# Shaping a minibinder against a protein adenylyltransferase

A phenylalanine sits on a helix of the target, a protein adenylyltransferase, among leucine and valine side chains. Together they form a nonpolar patch, bordered by acidic residues, against which a 66-residue, three-helix minibinder is modelled.

Target sequence: MKKTVPNSLTKRSLEEMKALLRQRLPELRQMYGITSLEIFGSWVRGEQTKRSDLDILVEFDPARKISLFDLVSLEQDLSSYLAIPIDLVEKSAVKPALRNRIISEAVSL

Starting binder: MESLEEILRKIEEAFLAAYYNGIPIDLKEVLRWARRLKAAMDDGDPDETYKVAKELLRRFERALAQ

Backbone model:
């Protein structure tokens, strides 16, 4: 039982964040047309602080027209659900040079 | 003078163009302005609504010009 390892200064671990997101994912797919949702950044590298955002990499169905207000709702929904600030990044907007690095560290739910 | 509807359409187009072309956007800042825009629309304040929409569009246009 090592749920309180020091490098996890917050109350939640990466595995707990993944489990929470996994529970919500079917609803998010239906509501927002999400085709992929992964975590990357400091949380994956174990470098997060209690003030760190959770970096989330998303893809949307290209046939689905996502409005700016839909994105407001998605970010607020995730932030409220996880009780942490969310930093959304859309997968196709990542520069090719950085994409391989982000994808190799990104973790699926 | 552009209508609000036209400005909102341009904002959506700029957002999609940035994502499709891999242009970095500070999405947290964009969402902060989008929340302010929605609040102004809900309050029925047309001057604030137009002002915030124009500012958001300007920010997208600057990001795309880089």

All structures and outcomes here are computed, and none has been tested in the laboratory. Every mutation is in the binder, and each mutant is compared with the reference, the best design so far.

## 1. Position 11

Binder I11, on helix 1, grazes target L68. What happens with I to W at position 11?

Result: Predicted affinity falls, and the mutant has no reliably modelled binding position. Tryptophan may be too bulky here, though there are no contacts to confirm this.

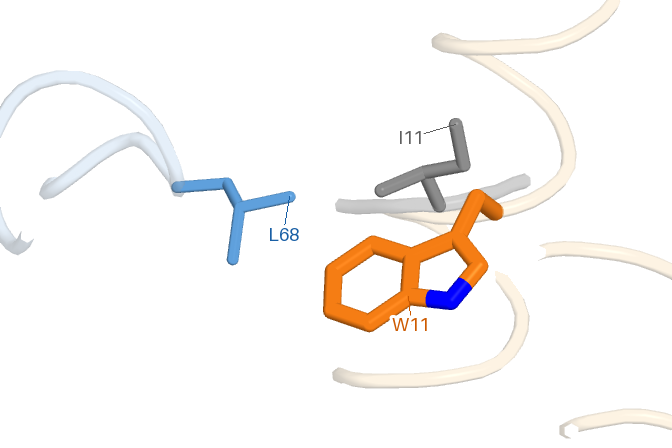
I to W at position 11 beside target L68, with the old side chain gray, the new one orange and the target blue. Dashes in these pictures mark polar contacts in a single prediction; some don't hold up in repeat predictions, and the text doesn't count them.

## 2. Positions 22 and 31

Binder G22, in a loop, brushes target S92, while L31 on helix 2 rests against target L71 and V72. How does a mutant with G to Q at position 22 and L to I at position 31 fare?

Result: Predicted affinity is about the same, so the reference stays. Q22 finds no lasting partner, while I31 keeps the old contacts and adds target E75 and L88. One branched nonpolar side chain apparently substitutes for another.

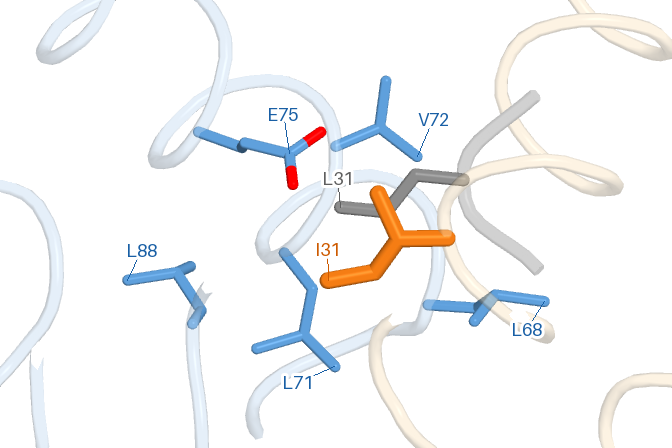
L to I at position 31, with target L68, L71, V72, E75 and L88.

## 3. Positions 12, 19, 27 and 38

Binder Y19 lies against target E90, and K38 against target F69. E12 grazes target I66, and L27 grazes target L71 and L88. What follows from E to A at position 12, Y to E at 19, L to K at 27 and K to H at 38?

Result: Predicted affinity falls sharply, and no dependable complex emerges. Repulsion between E19 and target E90 is plausible, but no mutation can be singled out.

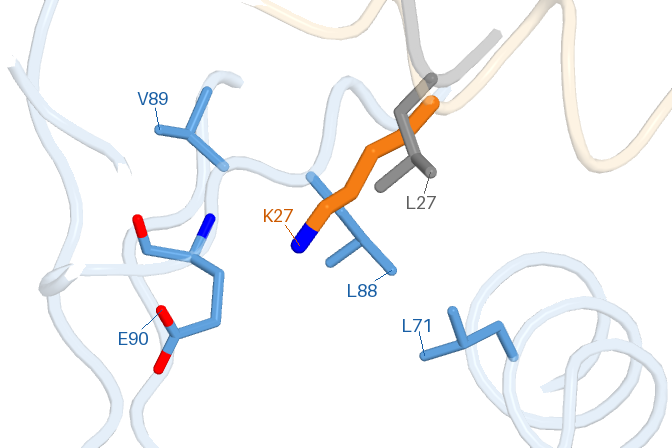
L to K at position 27, overlaid on the earlier design's pose, with target L71, L88, V89 and E90.

## 4. Positions 19 and 27

Binder Y19 on helix 1 meets target E90, and L27 on helix 2 skims target L71 and L88. What do Y to F at position 19 and L to V at position 27 do?

Result: The pair is computed to be roughly neutral and is not kept. F19 contacts target F60, I66 and E90, while V27 just reaches target L88 and A93. The tyrosine hydroxyl seems dispensable.

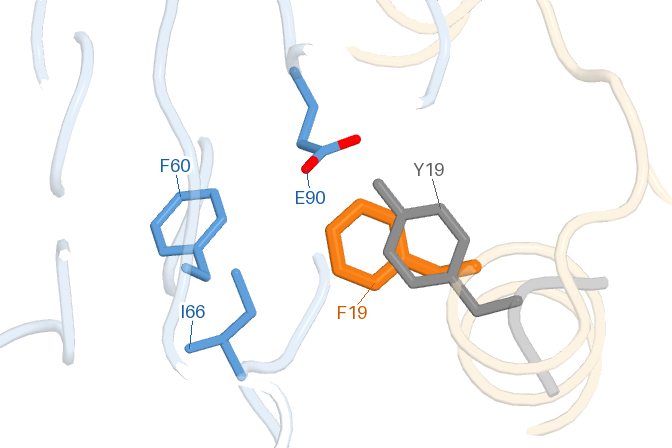
Y to F at position 19, with the old binder overlaid on the new pose, near target F60, I66 and E90.

## 5. Positions 12, 38 and 56

Binder K38 leans on target F69, while E12 and L56 lightly touch target I66 and L68, respectively. What is the effect of E to G at position 12, K to E at 38 and L to Q at 56?

Result: The combination is computed to be strongly unfavorable, leaving the binder's placement uncertain. Glycine may loosen helix 1, and glutamate and glutamine may suit the nonpolar patch poorly, but these effects cannot be separated.

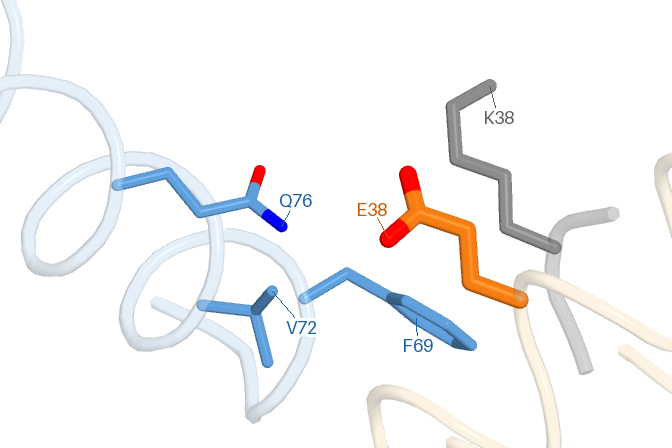
K to E at position 38, with target F69, V72 and Q76.

## 6. Position 31

Binder L31 sits against target L71 and V72. How does L to R at position 31 compare?

Result: Predicted affinity falls, with no trustworthy bound arrangement. The likely reason is the cost of taking a charged group out of water and pressing it against nonpolar side chains.

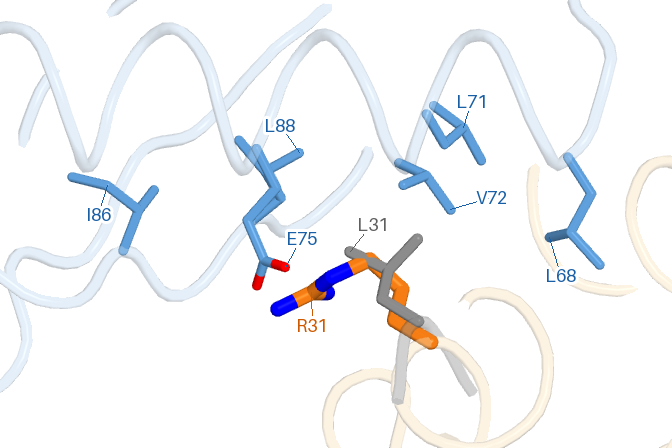
L to R at position 31, overlaid on the earlier design's pose, with target residues including L71, V72 and E75.

## 7. Position 56

Binder L56, on helix 3, makes glancing contact with target L68. What comes of L to P at position 56?

Result: The mutation is computed to be unfavorable, and the binder cannot be placed with confidence. Proline lacks the backbone NH needed for helical hydrogen bonding, so it probably disturbs the binder's own fold.

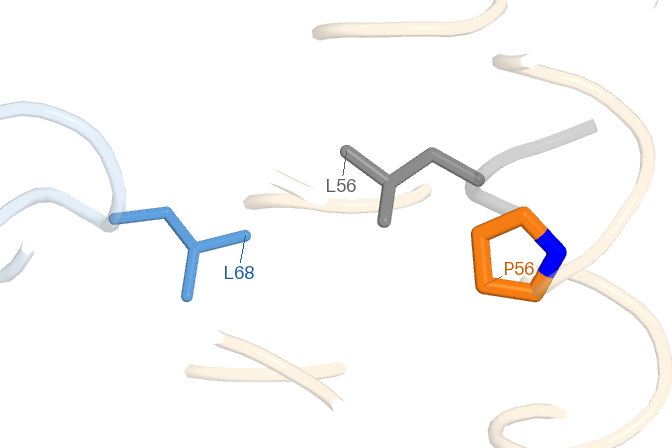
L to P at position 56, with target L68.

## 8. Position 16

Binder L16, on helix 1, has no consistent contact with the target. What does L to M at position 16 do?

Result: Predicted affinity rises, and this mutant becomes the reference. M16 lies against target K65. Methionine's longer, flexible side chain probably reaches a target loop that leucine cannot, and the hydrocarbon stem of lysine offers a suitable surface.

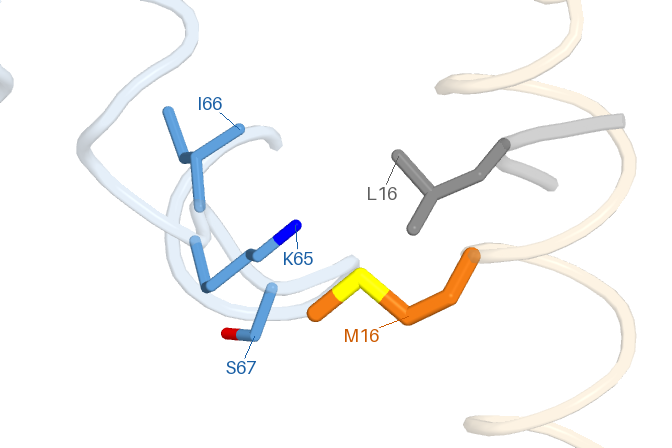
L to M at position 16, with target K65, I66 and S67.

## 9. Position 43

Binder D43, on helix 2, has no regular partner on the target. How does D to A at position 43 fare?

Result: Predicted affinity holds level, and the mutation is left behind. A43 also stays clear of the target, which may explain the indifference. A hydrogen bond appears between binder Y19 and target E90 without evident benefit.

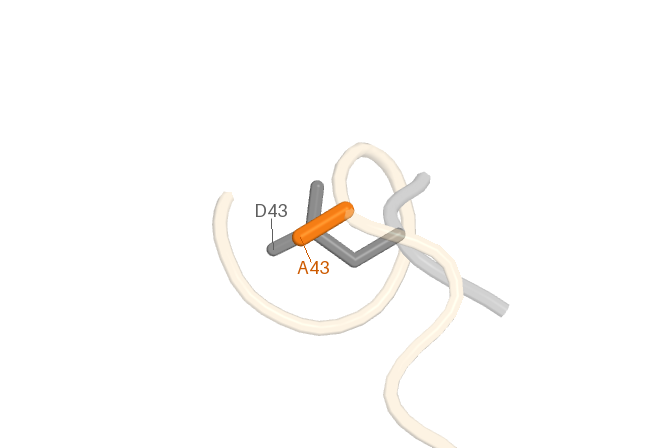
D to A at position 43, with no target residue near enough to draw.

## 10. Positions 19, 31, 35 and 38

Binder Y19 contacts target E90, and L31 contacts target L71 and V72. R35 forms a salt bridge with target E75, and K38 now only brushes target F69 and V72. What follows from Y to K at position 19, L to M at 31, R to K at 35 and K to L at 38?

Result: The set is computed to be favorable and is carried forward. K19 forms a salt bridge with target E90, and M31 extends its contacts to target E75. K35 retains the bridge to target E75 and touches V72, while L38 settles on target F69. Matching charge and nonpolar surface probably helps, though each mutation's share is unknown.

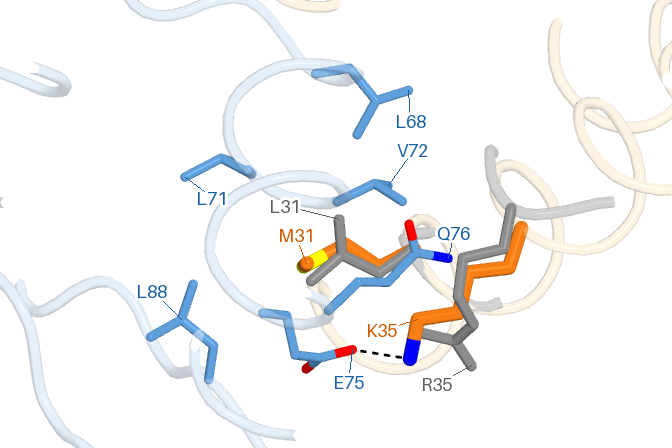
L to M at position 31 and R to K at position 35, with target residues including L71, V72 and E75.

## 11. Position 31

Binder M31 spans target L71, V72 and E75. What happens with M to R at position 31?

Result: Predicted affinity falls steeply. R31 trades those contacts for a salt bridge with target D87 and a hydrogen bond to the backbone of target L88. These polar bonds apparently cannot repay the lost nonpolar packing, in keeping with mutant 6.

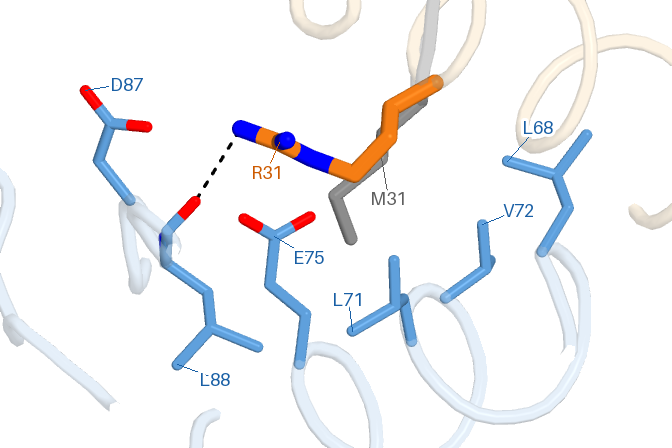
M to R at position 31, with target residues including L71, V72, D87 and L88.

## 12. Position 24

Binder P24, in a loop, skims target A93, K95 and P96. How does P to K at position 24 compare?

Result: There is little change in predicted affinity, and the reference stands. K24 makes no persistent contact, suggesting that proline's light touches contribute little.

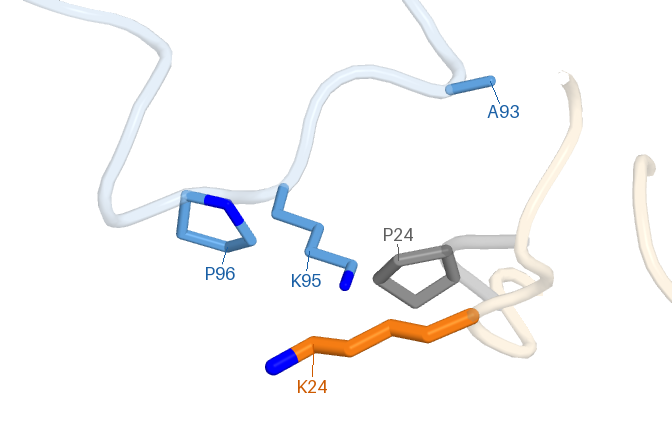
P to K at position 24, with target A93, K95 and P96.

## 13. Positions 11, 16, 28 and 35

Binder I11 grazes target L68, and M16 rests on target K65. K28 and K35 form salt bridges with target D87 and E75, respectively, and K35 also touches target V72. What comes of I to A at position 11, M to Q at 16, K to H at 28 and K to L at 35?

Result: Together they are computed to be highly unfavorable. A11 loses contact, Q16 hydrogen bonds to the backbone of target I66, H28 hydrogen bonds to target D87, and L35 meets target V72 and Q76. The lost salt bridges are a likely cause, although reduced packing from helix 1 may contribute.

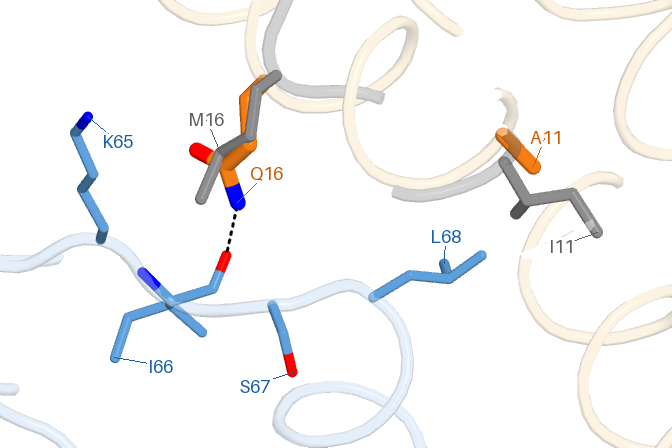
M to Q at position 16 and I to A at position 11, with target K65, I66, S67 and L68.

## 14. Position 25

Binder I25, in a loop, just reaches target A93. What does I to L at position 25 do?

Result: The swap is computed to be about neutral and is not retained. L25 has no stable target contact, so this position seems peripheral.

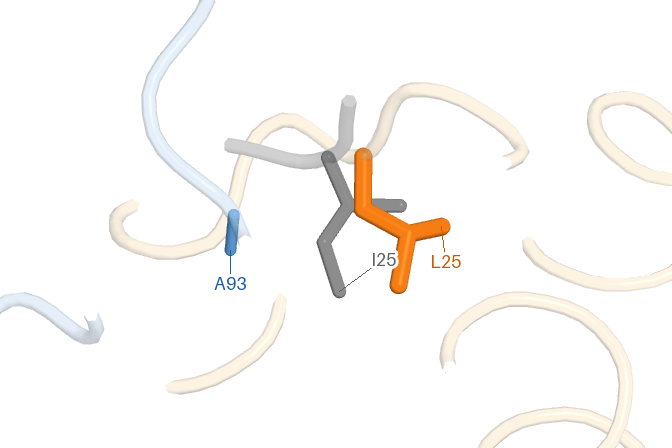
I to L at position 25, with target A93.

## 15. Positions 13 and 30

Binder E13 on helix 1 has no lasting target contact, while V30 on helix 2 presses on target L68. How do E to D at position 13 and V to A at position 30 fare?

Result: Predicted affinity rises, giving a new reference. D13 remains unengaged, and A30 still meets target L68. Elsewhere, binder M16 gains contact with target S67, and binder Y20 hydrogen bonds to the backbone of target R64. The smaller alanine may let the binder settle closer, but neither mutation is tested alone.

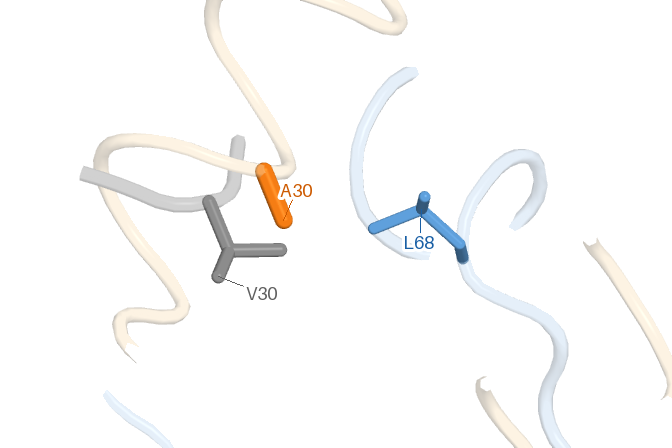
V to A at position 30, with target L68.

## 16. Positions 27, 38 and 49

Binder L27 now lies against target L71, L38 covers target F69 and V72, and T49 on helix 3 is off the interface. What is the effect of L to K at position 27, L to K at 38 and T to S at 49?

Result: Predicted affinity falls. K27 shifts to target A93, K38 hydrogen bonds to target Q76, and S49 stays unengaged. Binder I11 and A34 lose target F69, and Y20 loses its bond to target R64. Weaker packing around target F69 is a plausible cause, though the mutations are not isolated.

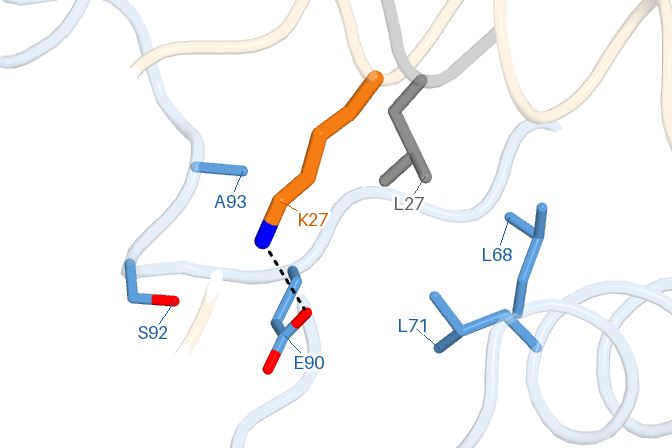
L to K at position 27, with target L68, L71, E90, S92 and A93.

## 17. Position 27

Binder L27 rests against target L71. What happens with L to Q at position 27?

Result: The mutation is computed to be favorable and joins the reference. Q27 hydrogen bonds to target E90 and touches target A93, although binder Y20 loses its contacts with target R64 and K65. A neutral amide seems to suit this boundary between nonpolar and acidic surface.

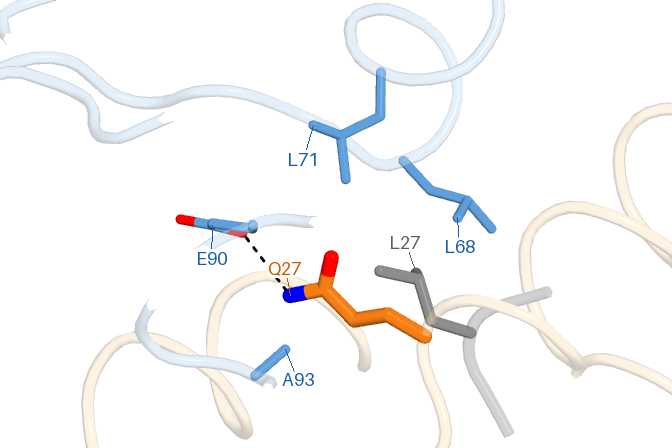
L to Q at position 27, with target L68, L71, E90 and A93.

## 18. Positions 10, 60 and 63

Binder F60 on helix 3 contacts target L68, while K10 on helix 1 and A63 on helix 3 lack regular target partners. What follows from K to R at position 10, F to L at 60 and A to V at 63?

Result: Predicted affinity rises, and all three are kept. None of the new side chains steadily touches the target, but binder Y20 gains hydrogen bonds to the backbone of target R64 and I66. Repacking within the binder may be responsible, as direct contacts do not explain the gain.

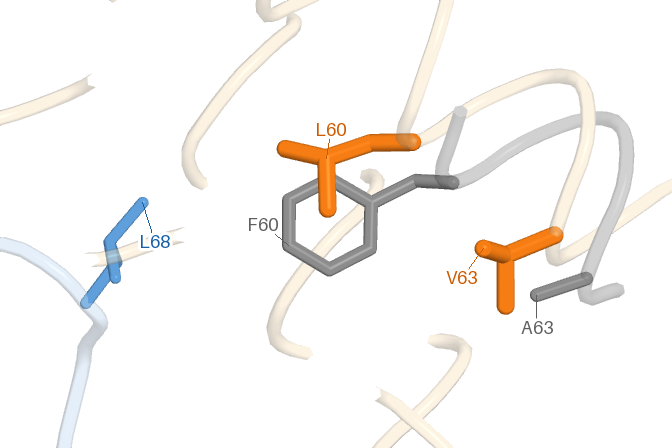
F to L at position 60 and A to V at position 63, with target L68.

## 19. Position 38

Binder L38 sits on target F69. How does L to I at position 38 compare?

Result: Predicted affinity is essentially unchanged, so leucine stays. I38 also contacts target F69, suggesting that nonpolar character matters more here than the branching pattern.

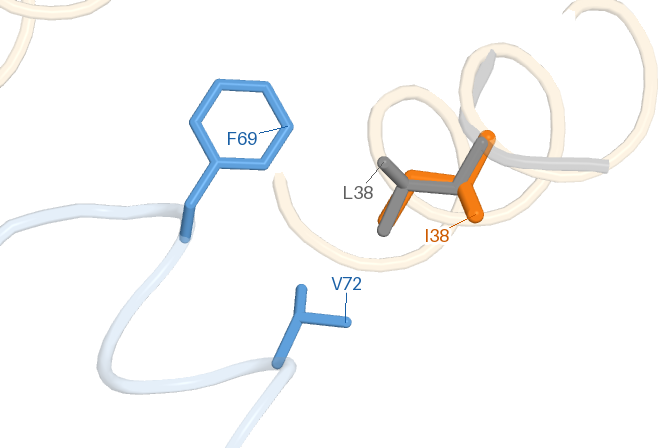
L to I at position 38, with target F69 and V72.

## What the predictions favor

The best design is mutant 18, which accumulates the mutations of mutants 8, 10, 15, 17 and 18. Its predicted affinity is far above that of the starting binder, and its interface is modelled with confidence.

Final binder: MESLEEILRRIEDAFMAAKYNGIPIDQKEAMRWAKRLLAAMDDGDPDETYKVAKELLRRLERVLAQ

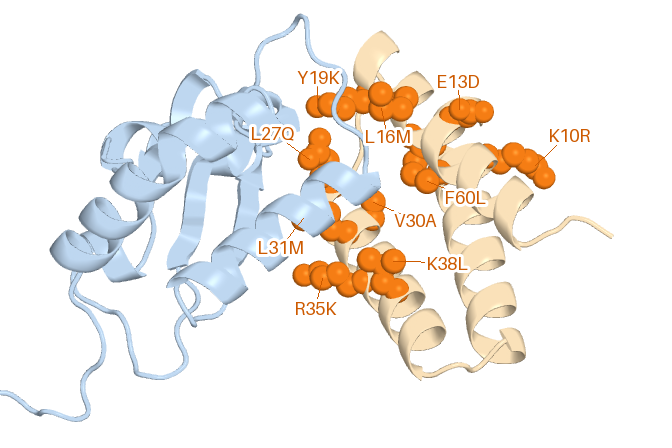
The final complex, with the target pale blue, the binder pale orange and side chains that differ from the start as orange spheres.

The predictions favor nonpolar cover for target L68, F69, L71 and V72. Binder I11, A34, L37 and L38 surround target F69, while binder F15, A30, A34 and L56 meet target L68. Position 31 suits methionine, leucine or isoleucine against target L71 and V72, and position 38 accepts leucine or isoleucine.

Along the acidic border, they favor complementary polar groups. Binder K19, K28 and K35 pair with target E90, D87 and E75, respectively, and binder Q27 hydrogen bonds to target E90. The target loop from R64 to S67 is met by packing from binder M16 and hydrogen bonds from binder E12 and Y20. Of the retained mutations, only M16 and Q27 are shown to be favorable on their own in the predictions.

The predictions disfavor tryptophan at position 11, proline at 56 and arginine at 31, even when that arginine gains a salt bridge. Less certainly, because the evidence comes from combined mutations, they disfavor glutamate at 19, lysine at 27, polar or charged residues at 38, and giving up the salt bridges at 28 and 35.